Researcher: The target is a 4-hydroxybenzoyl-CoA thioesterase family active site protein from Devosiaceae: MTVFGGEFGSDGVYRFPVRVYFEDTDFSTNVYHAAYLKFFERARTEFLRALGIHHFELIAGGQAFAIREMTISYDSPAHIDDLLEIATEMTEVGRARMVLRQTLVRDGEIICRAGVVAVLLNEKGRPVRLPARLRGLLDRD

The starting nanobody is: QLQLVESGGGLVQAGGSMRLSCAASRNTGLFWTGWHRQAPGKQRELVAKILVENTEYADSVKGRFTISRDNTKNTVYLQMNSLKVEDTAVYYCAAHFPRTGRSYWGQGTQVTVSS

Modelled complex:
């Protein structure tokens, strides 16, 4: 079951590997803070693809995800050639929005954490109902 | 509040094939969903389970049974080929949510393999 990018673990958490490239770093030799946003975005994209949800299909139907809110904590620096892993987990799901927790680690050490609120919007910028595949994913009592 | 309903069981001759279905009342994509079986006088054992695209099989059924999922119908299937008398059991659909540890079980369906 080798697929491009990442995979779901036995715990149901999606894990996506990221190699730090020269372009991701700045003059300090650390990963530039904004590059982490791109790493998290790649992981979210692959999380959705693994669930059968493709951005190009949403756009063809006049829909796209937008980030409504993002929180980020920079816990430790990362450097060129680091092999990182992003764990992506849906923590809440609503009619038109989902909340994700993303954690970037290097060998078990937390490097960066993000909370993301994403909303599915139509061409006029109005919320629309999430695909059924997302709305039923969390266990509810 | 997840409900699982098995169907497709019955009587089959050894060497034959049968497909079990497990219809879920809602999406179980991030649940380990699959099949356990219990033969008379034996402990219940895992047969096969699936999480997204990840599959696991008991050694006794590898190569003969295939688990699959149809997300449009919230249904998981167990295709059983080259059936043996030893496969006779009550087959239970189960779904297990890893993060909470909560499990849901169907009522079971009888599979009887005659020689």
């Amino acid at each position: 079951m080798t697929v491009f990018g990442g995979e779901f673990g036995s715990d149901g958490v999606y894990r996506f590997p990221v190699r730090v490239y020269f372009e991701d770093t700045d003059f300090s030799t650390n990963v530039y803070h904004a590059a982490y946003l791109k790493f998290f975005e790649r992981a979210r994209t692959e999380f959705l693809r693994a669930l059968g949800i493709h951005h190009f299909e949403l756009i063809a139907g006049g829909q796209a995800f937008a980030i409504r809110e993002m929180t980020i904590s920079y816990d430790s620096p990362a450097h060129i050639d680091d092999l990182l892993e992003i764990a992506t987990e849906m923590t809440e799901v609503g009619r038109a929005r989902m909340v994700l927790r993303q954690t970037l680690v290097r060998d078990g050490e937390i490097i960066c954490r993000a909370g993301v609120v994403a909303v599915l919007l139509n061409e006029k910028g109005r919320p629309v109902r999430l695909p059924a595949r997302l709305r039923g994913l969390l266990d509810r009592d | 509040q997840l409900q699982l309903v098995e169907s497709g069981g019955g009587l089959v001759q050894a060497g034959g094939s049968m497909r079990l279905s497990c219809a879920a009342s809602r999406n179980t994509g991030l649940f380990w969903t699959g099949w356990h079986r219990q033969a008379p006088g034996k402990q219940r054992e895992l047969v096969a389970k699936i999480l997204v695209e990840n599959t696991e099989y008991a050694d006794s059924v590898k190569g003969r049974f295939t688990i699959s999922r149809d997300n449009t119908k919230n249904t998981v299937y167990l295709q059983m080929n080259s059936l043996k008398v030893e496969d006779t059991a009550v087959y239970y659909c189960a779904a297990h949510f890893p993060r909470t540890g909560r499990s849901y079980w169907g009522q079971g369906t009888q599979v009887t393999v005659s020689s």

Modeller: All structures and outcomes here come from computation, not from experiment.

Researcher: Numbering each chain sequentially, the first mutant carries G29L and G101N. Binder Gly29, in CDR1, grazes target Leu137, and Gly101 has no stable contact. Does the pair compromise recognition?

Modeller: No, predicted recognition improves, and this becomes the incumbent, the design we build on. Leu29 rests against target Leu51, Arg133 and Leu137, while Asn101 finds no lasting partner. Covering that largely hydrophobic patch probably explains the gain, though the mutations come together.

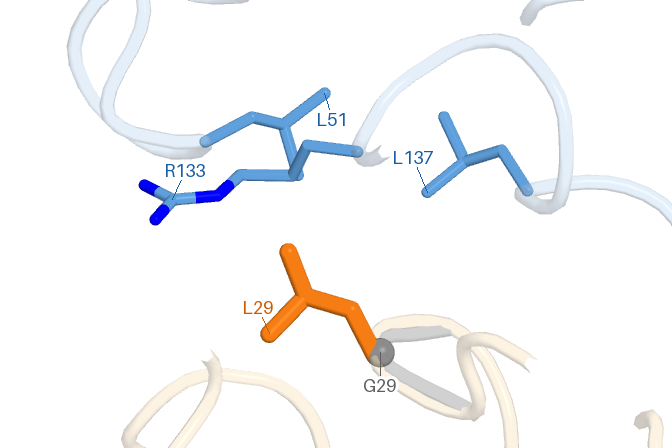
G29L beside target Leu51, Arg133 and Leu137, with the old side chain gray, the new one orange and target residues blue. Throughout, dashed lines are the polar contacts of just the one model drawn; the text counts only contacts that most of the models share.

Researcher: In CDR2, the binder's own Leu51 lies against target Ser10, and Val52 against target Phe8. Say whether L51D with V52L raises binding.

Modeller: It doesn't; it sharply lowers predicted binding. No reliable pose emerges, so the new contacts are unknown. Burying aspartate's charge could be costly, or the larger leucine could crowd Phe8.

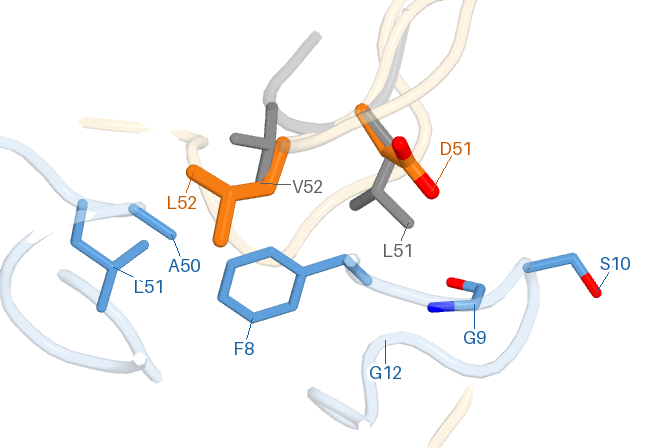
V52L and L51D overlaid on the incumbent's pose, near target Phe8 and Ser10.

Researcher: Binder Leu30 touches target Phe8 and Leu137, and Thr100 hydrogen-bonds to target Asp139. If we make L30T and T100N, do we lose affinity?

Modeller: Yes, predicted affinity falls steeply, and the binder's placement becomes uncertain. Threonine may be too short and polar to span those two hydrophobic residues, but T100N could contribute.

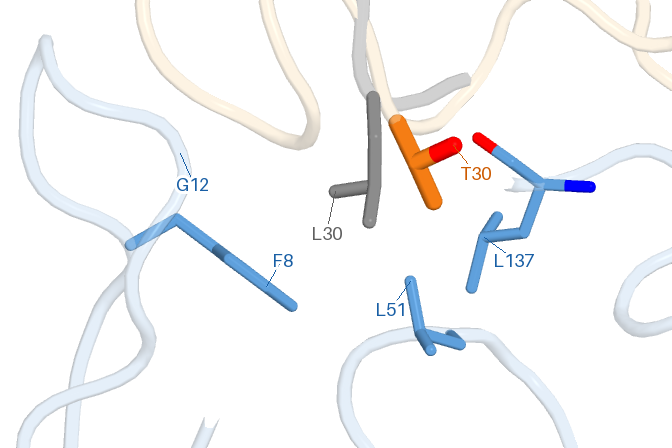
L30T overlaid on the incumbent's pose, near target Phe8 and Leu137.

Researcher: Binder Asn27 bonds to the backbone of target Arg133 and touches Gly136, while Tyr104 bonds to and leans on target Asp139. Do N27S and Y104H compromise recognition?

Modeller: No, computed recognition is essentially unaffected, and the incumbent stays. His104 keeps both interactions with Asp139, suggesting that another polar ring can serve. Ser27 only brushes its neighbours and binder Thr100 loses its bond, perhaps offset by binder Leu30 reaching target Leu51.

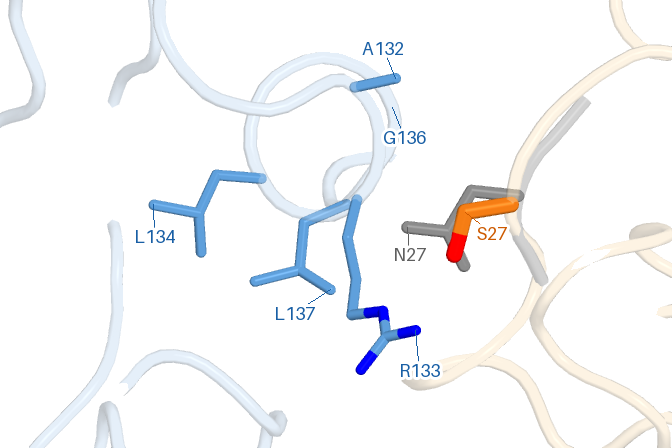
N27S beside target Arg133 and Gly136.

Researcher: Binder Leu51 still touches target Ser10, and Thr100 bonds to target Asp139. Say whether L51M with T100S raises binding.

Modeller: It does in the predictions, and both join the incumbent. Met51 contacts target Ser10 and Gly12, while Ser100 hardly reaches Asp139. Binder Pro98 picks up target Gly12, and Arg99 picks up target Asp11 while losing a backbone bond to target Met90. Flexible methionine may fit this loop of small residues better than branched leucine, though its effect isn't isolated.

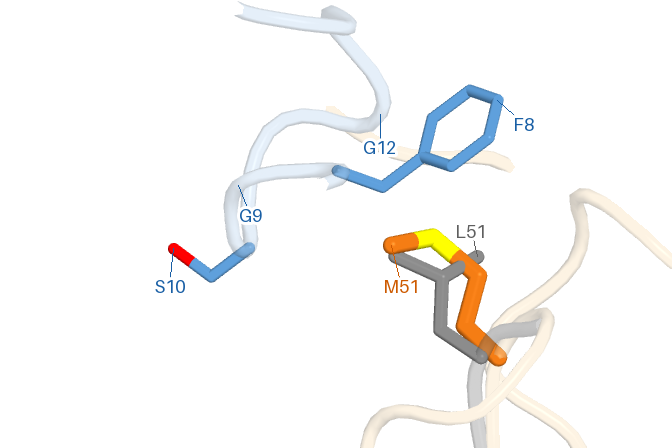
L51M beside target Ser10 and Gly12.

Researcher: Binder Trp32 lies against target Ser10 and bonds to its backbone, and Arg102 now forms a salt bridge with target Asp139. If we make W32Y and R102H, do we lose affinity?

Modeller: Yes, modelled affinity falls a long way. The pose shifts: Tyr32 touches target Ser10 and Gly12 but bonds to Gly9's backbone, and His102 offers Asp139 only a hydrogen bond. Despite some new packing elsewhere, binder Arg26 and Asn27 lose their bonds to the target backbone, which may be the real cost.

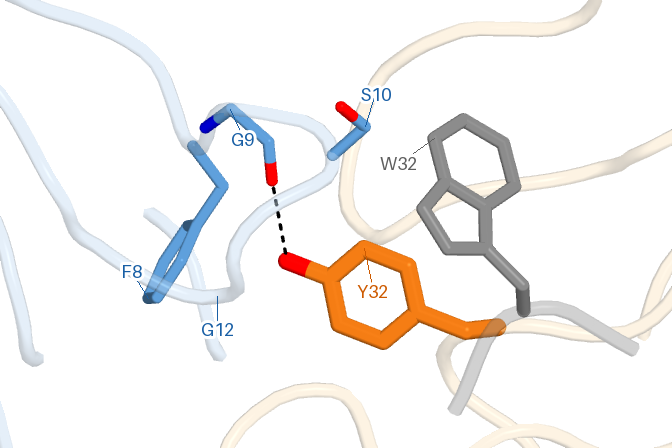
W32Y beside target Gly9, Ser10 and Gly12.

Researcher: Binder Arg26 bonds to the backbone of target Gly136 and Leu138 and pairs with Asp139, while Val52 touches target Phe8. Do R26N and V52Y compromise recognition?

Modeller: Yes, predicted recognition is severely compromised, with no dependable pose. Asparagine lacks arginine's reach and charge, and tyrosine may be too bulky beside Phe8. Either could be responsible.

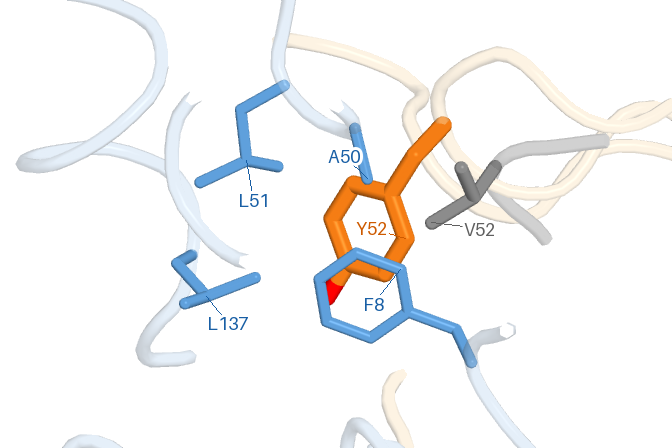
V52Y near target Phe8, Ala50 and Leu51.

Researcher: Binder Asn27 holds the backbone of target Arg133, and Phe31 rests on target Asp139. Say whether N27H with F31L raises binding.

Modeller: It doesn't; expected binding is far lower, and the complex is too uncertain to read contacts from. Histidine may not reproduce asparagine's bonding geometry, and leucine gives up a flat aromatic face.

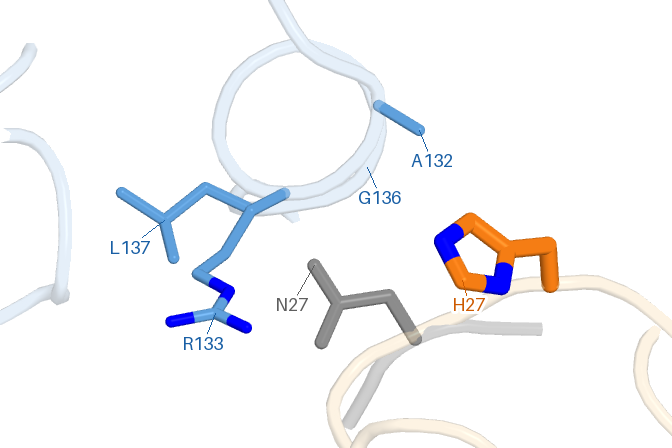
N27H overlaid on the incumbent's pose, near target Arg133 and Gly136.

Researcher: Binder Leu29 covers target Leu51, Arg133 and Leu137, while Thr55 has no regular partner. If we make L29G and T55I, do we lose affinity?

Modeller: Yes, predicted affinity drops heavily. Gly29 only skims Leu137, Ile55 makes no stable contact, and binder Asn27 loses its backbone bond. This mirrors the first mutant and suggests that the patch needs covering.

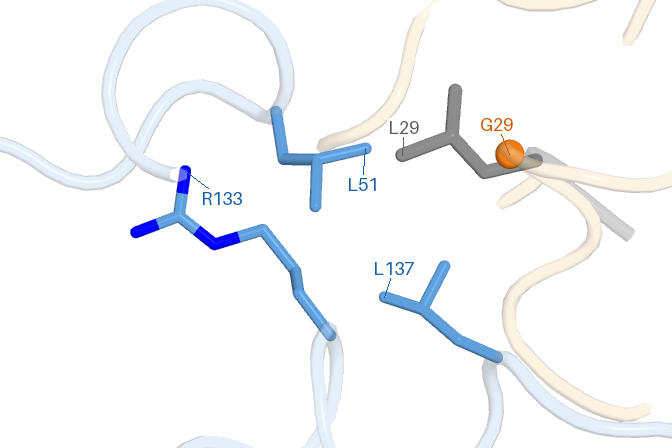
L29G beside target Leu51, Arg133 and Leu137.

Researcher: L29G and M51L undo two earlier mutations, with binder Leu29 on that same patch and Met51 on target Ser10 and Gly12. Do they compromise recognition?

Modeller: Yes, modelled recognition suffers badly. Gly29 again leaves the patch nearly bare, and binder Leu51 merely grazes target Gly9 and Gly12. Lost packing at both sites is the likely cause, in unknown proportions.

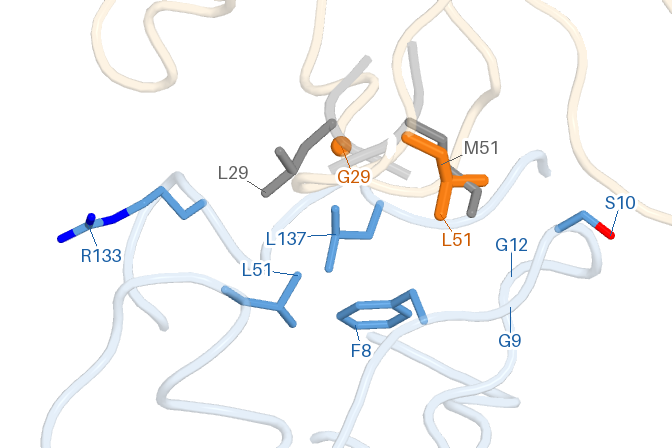
M51L and L29G near target Ser10, Gly12, Leu51 and Leu137.

Researcher: With binder Met51 on target Ser10 and Gly12, and Arg102 paired with target Asp139, say whether M51K with R102D raises binding.

Modeller: It doesn't; it greatly lowers computed binding and leaves no trustworthy pose. Asp102 would plausibly be repelled by target Asp139 and Asp141. Lys51, like the earlier aspartate, also brings a charge to a packing position.

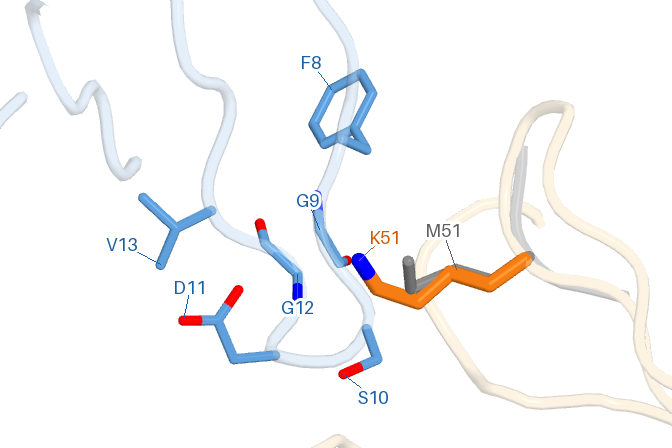
M51K overlaid on the incumbent's pose, near target Ser10, Asp11 and Gly12.

Researcher: Binder Asn54 bonds to the backbone of target Phe8, and Phe97, in CDR3, lies against target Leu138 and Asp139. If we make N54S and F97A, do we lose affinity?

Modeller: Yes, expected affinity falls sharply, and the binder has no convincing placement. Removing the phenyl ring probably leaves a gap, and serine may be too short to keep the bond.

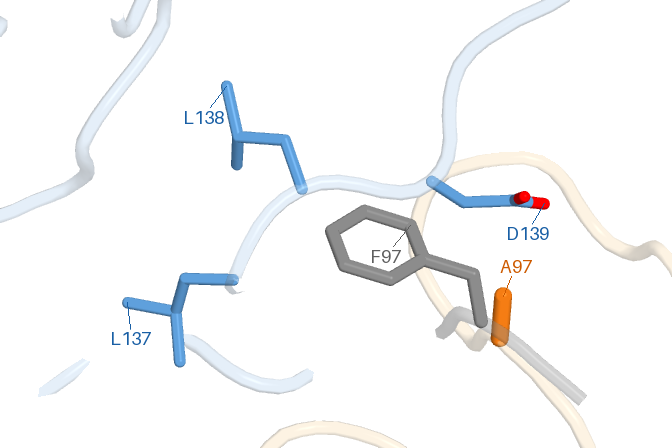
F97A beside target Leu137, Leu138 and Asp139.

Researcher: Binder Leu30 spans target Phe8 and Leu137, and Arg102 pairs with target Asp139. Do L30F and R102K compromise recognition?

Modeller: Yes, predicted recognition is much poorer. Phe30 keeps both partners, but Lys102 scarcely reaches Asp139. Binder Arg26 loses its salt bridge, and Asn27 and Leu29 lose some packing. The ring may displace CDR1, and lysine may be a poor substitute for arginine's broad guanidinium group.

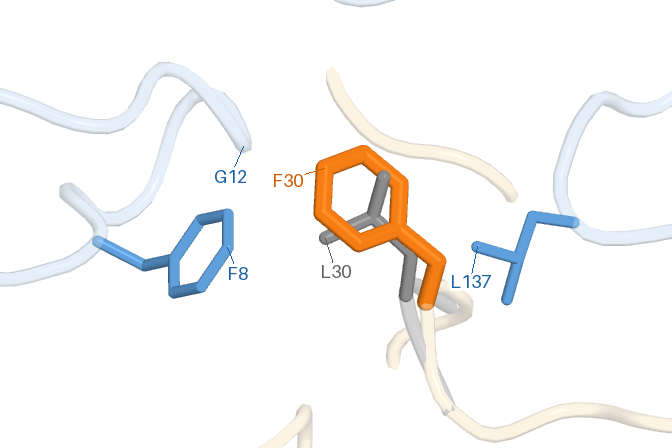
L30F beside target Phe8 and Leu137.

Researcher: Binder Asn54 has its backbone bond to target Phe8, and Ser103 has no consistent contact. Say whether N54L with S103Q raises binding.

Modeller: It does, as modelled, and this is the new incumbent. Leu54 settles against target Phe8 and Gly9, while Gln103 stays unengaged. Binder Asn27 adds a backbone bond to target Arg135 and Phe31 reaches target Leu138, although packing against target Gly136 and Arg133 is lost. Nonpolar contact at position 54 may outweigh the old hydrogen bond, but S103Q could also matter.

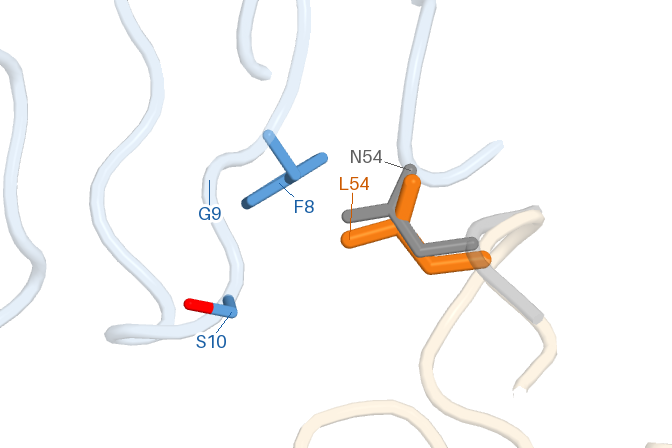
N54L beside target Phe8, Gly9 and Ser10.

Researcher: Binder Asn27 now bonds to the backbone of target Arg133 and Arg135, and Val52 still touches target Phe8. If we make N27S and V52P, do we lose affinity?

Modeller: Yes, computed affinity falls steeply. Ser27 makes only glancing contacts, and although Pro52 stays on Phe8, binder Leu54 trades Phe8 for target Ser10. Since N27S is tolerated in an earlier mutant, proline distorting CDR2 is a reasonable suspect, though Asn27 now has an extra bond to lose.

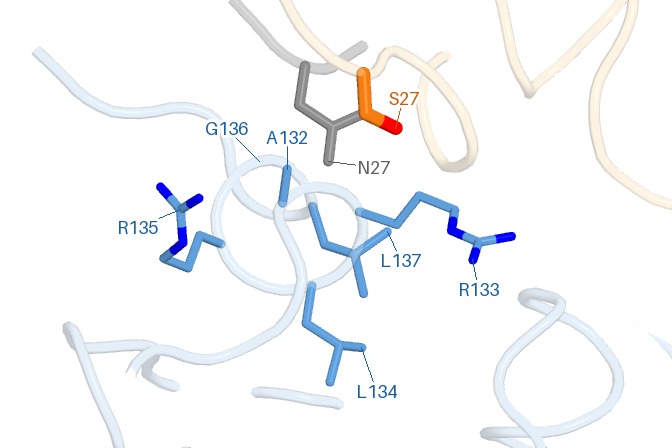
N27S beside target Arg133, Arg135 and Gly136.

Researcher: Binder Leu30 touches target Phe8 and Leu137. Arg99 lies on target Asp11, bonds to its backbone and pairs with Glu89. Do L30Y and R99N compromise recognition?

Modeller: Yes, predicted recognition is badly compromised, and the pose is unresolved. Asparagine cannot keep the salt bridge, and tyrosine, like phenylalanine, may be too large at position 30.

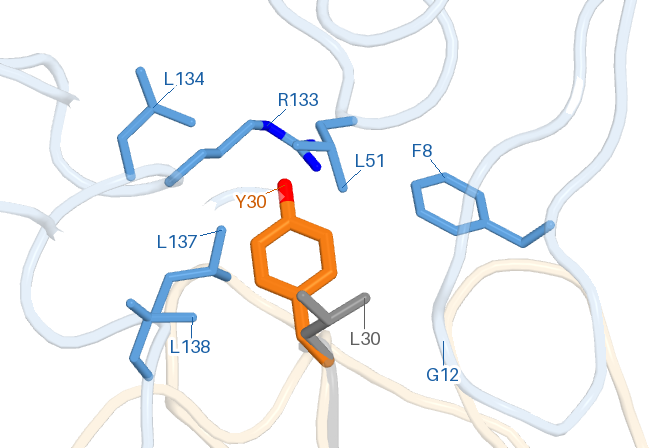
L30Y overlaid on the incumbent's pose, near target Phe8, Leu51 and Leu137.

Researcher: Binder Leu29 contacts target Leu51 and Leu137, and Leu54 contacts target Phe8 and Gly9. Say whether L29F with L54V raises binding.

Modeller: It doesn't; modelled binding is much lower. Phe29 keeps both partners, but Val54 hardly reaches Phe8, and binder Phe31 loses target Leu138. Valine's shorter reach is a plausible cause, though the larger ring may also disturb CDR1.

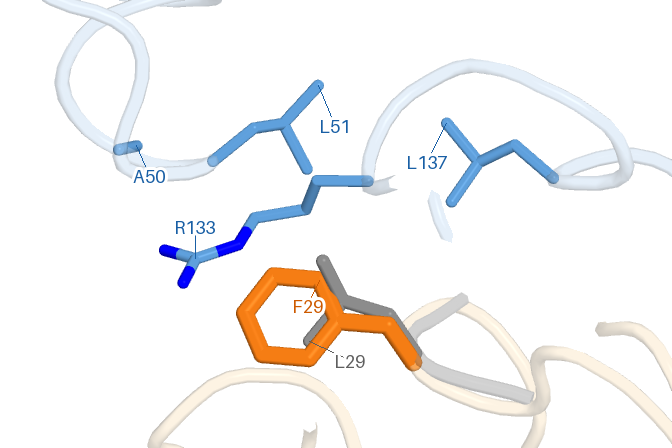
L29F beside target Leu51 and Leu137.

Researcher: Which design is best overall?

Modeller: The incumbent carrying G29L, L51M, N54L, T100S, G101N and S103Q. It is predicted to bind far better than the starting nanobody, with a confidently modelled interface: QLQLVESGGGLVQAGGSMRLSCAASRNTLLFWTGWHRQAPGKQRELVAKIMVELTEYADSVKGRFTISRDNTKNTVYLQMNSLKVEDTAVYYCAAHFPRSNRQYWGQGTQVTVSS

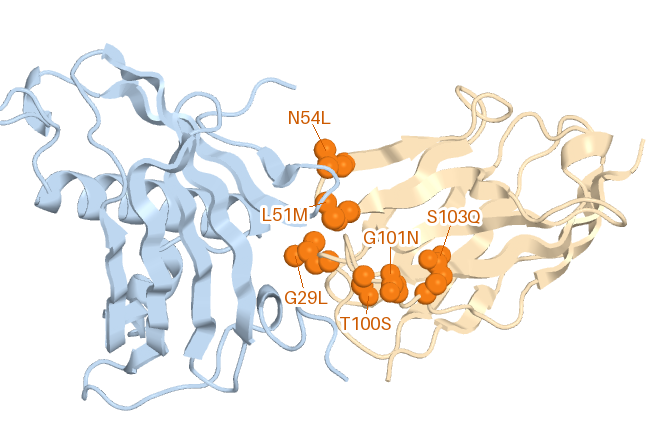
The final complex, with the target pale blue, the binder pale orange and side chains that differ from the start as orange spheres.

Researcher: What does this target want from a binder?

Modeller: Mutations come in pairs throughout, so preferences at single positions are inferences. The predictions favor well-fitted aliphatic side chains over target Phe8, Leu51 and Leu137: leucine at binder positions 29, 30 and 54, and valine at 52. Along the target's Ser10 to Gly12 stretch, they favor flexible Met51, with Pro98 and the backbone-bonding Trp32.

Around that core, they favor binder Arg26 and Asn27 bonding to the target backbone between Arg133 and Leu138, and the rings of Phe31 and Phe97 against target Leu138 and Asp139. The target's acids suit arginine: binder Arg99 for Glu89, and Arg102 for Asp139 or, in the final design, Asp141. Binder position 104 appears to accept tyrosine or histidine, and the hydrogen bond from position 100 seems dispensable.

The predictions disfavor mutants that shrink binder positions 29, 54 or 97, put a charge at 51, replace the interface arginines, or place a ring or a small polar residue at 30. Even similar-looking replacements, such as tyrosine for Trp32 or lysine for Arg102, appear in mutants predicted to bind far worse, so reach and shape seem to matter alongside chemical class.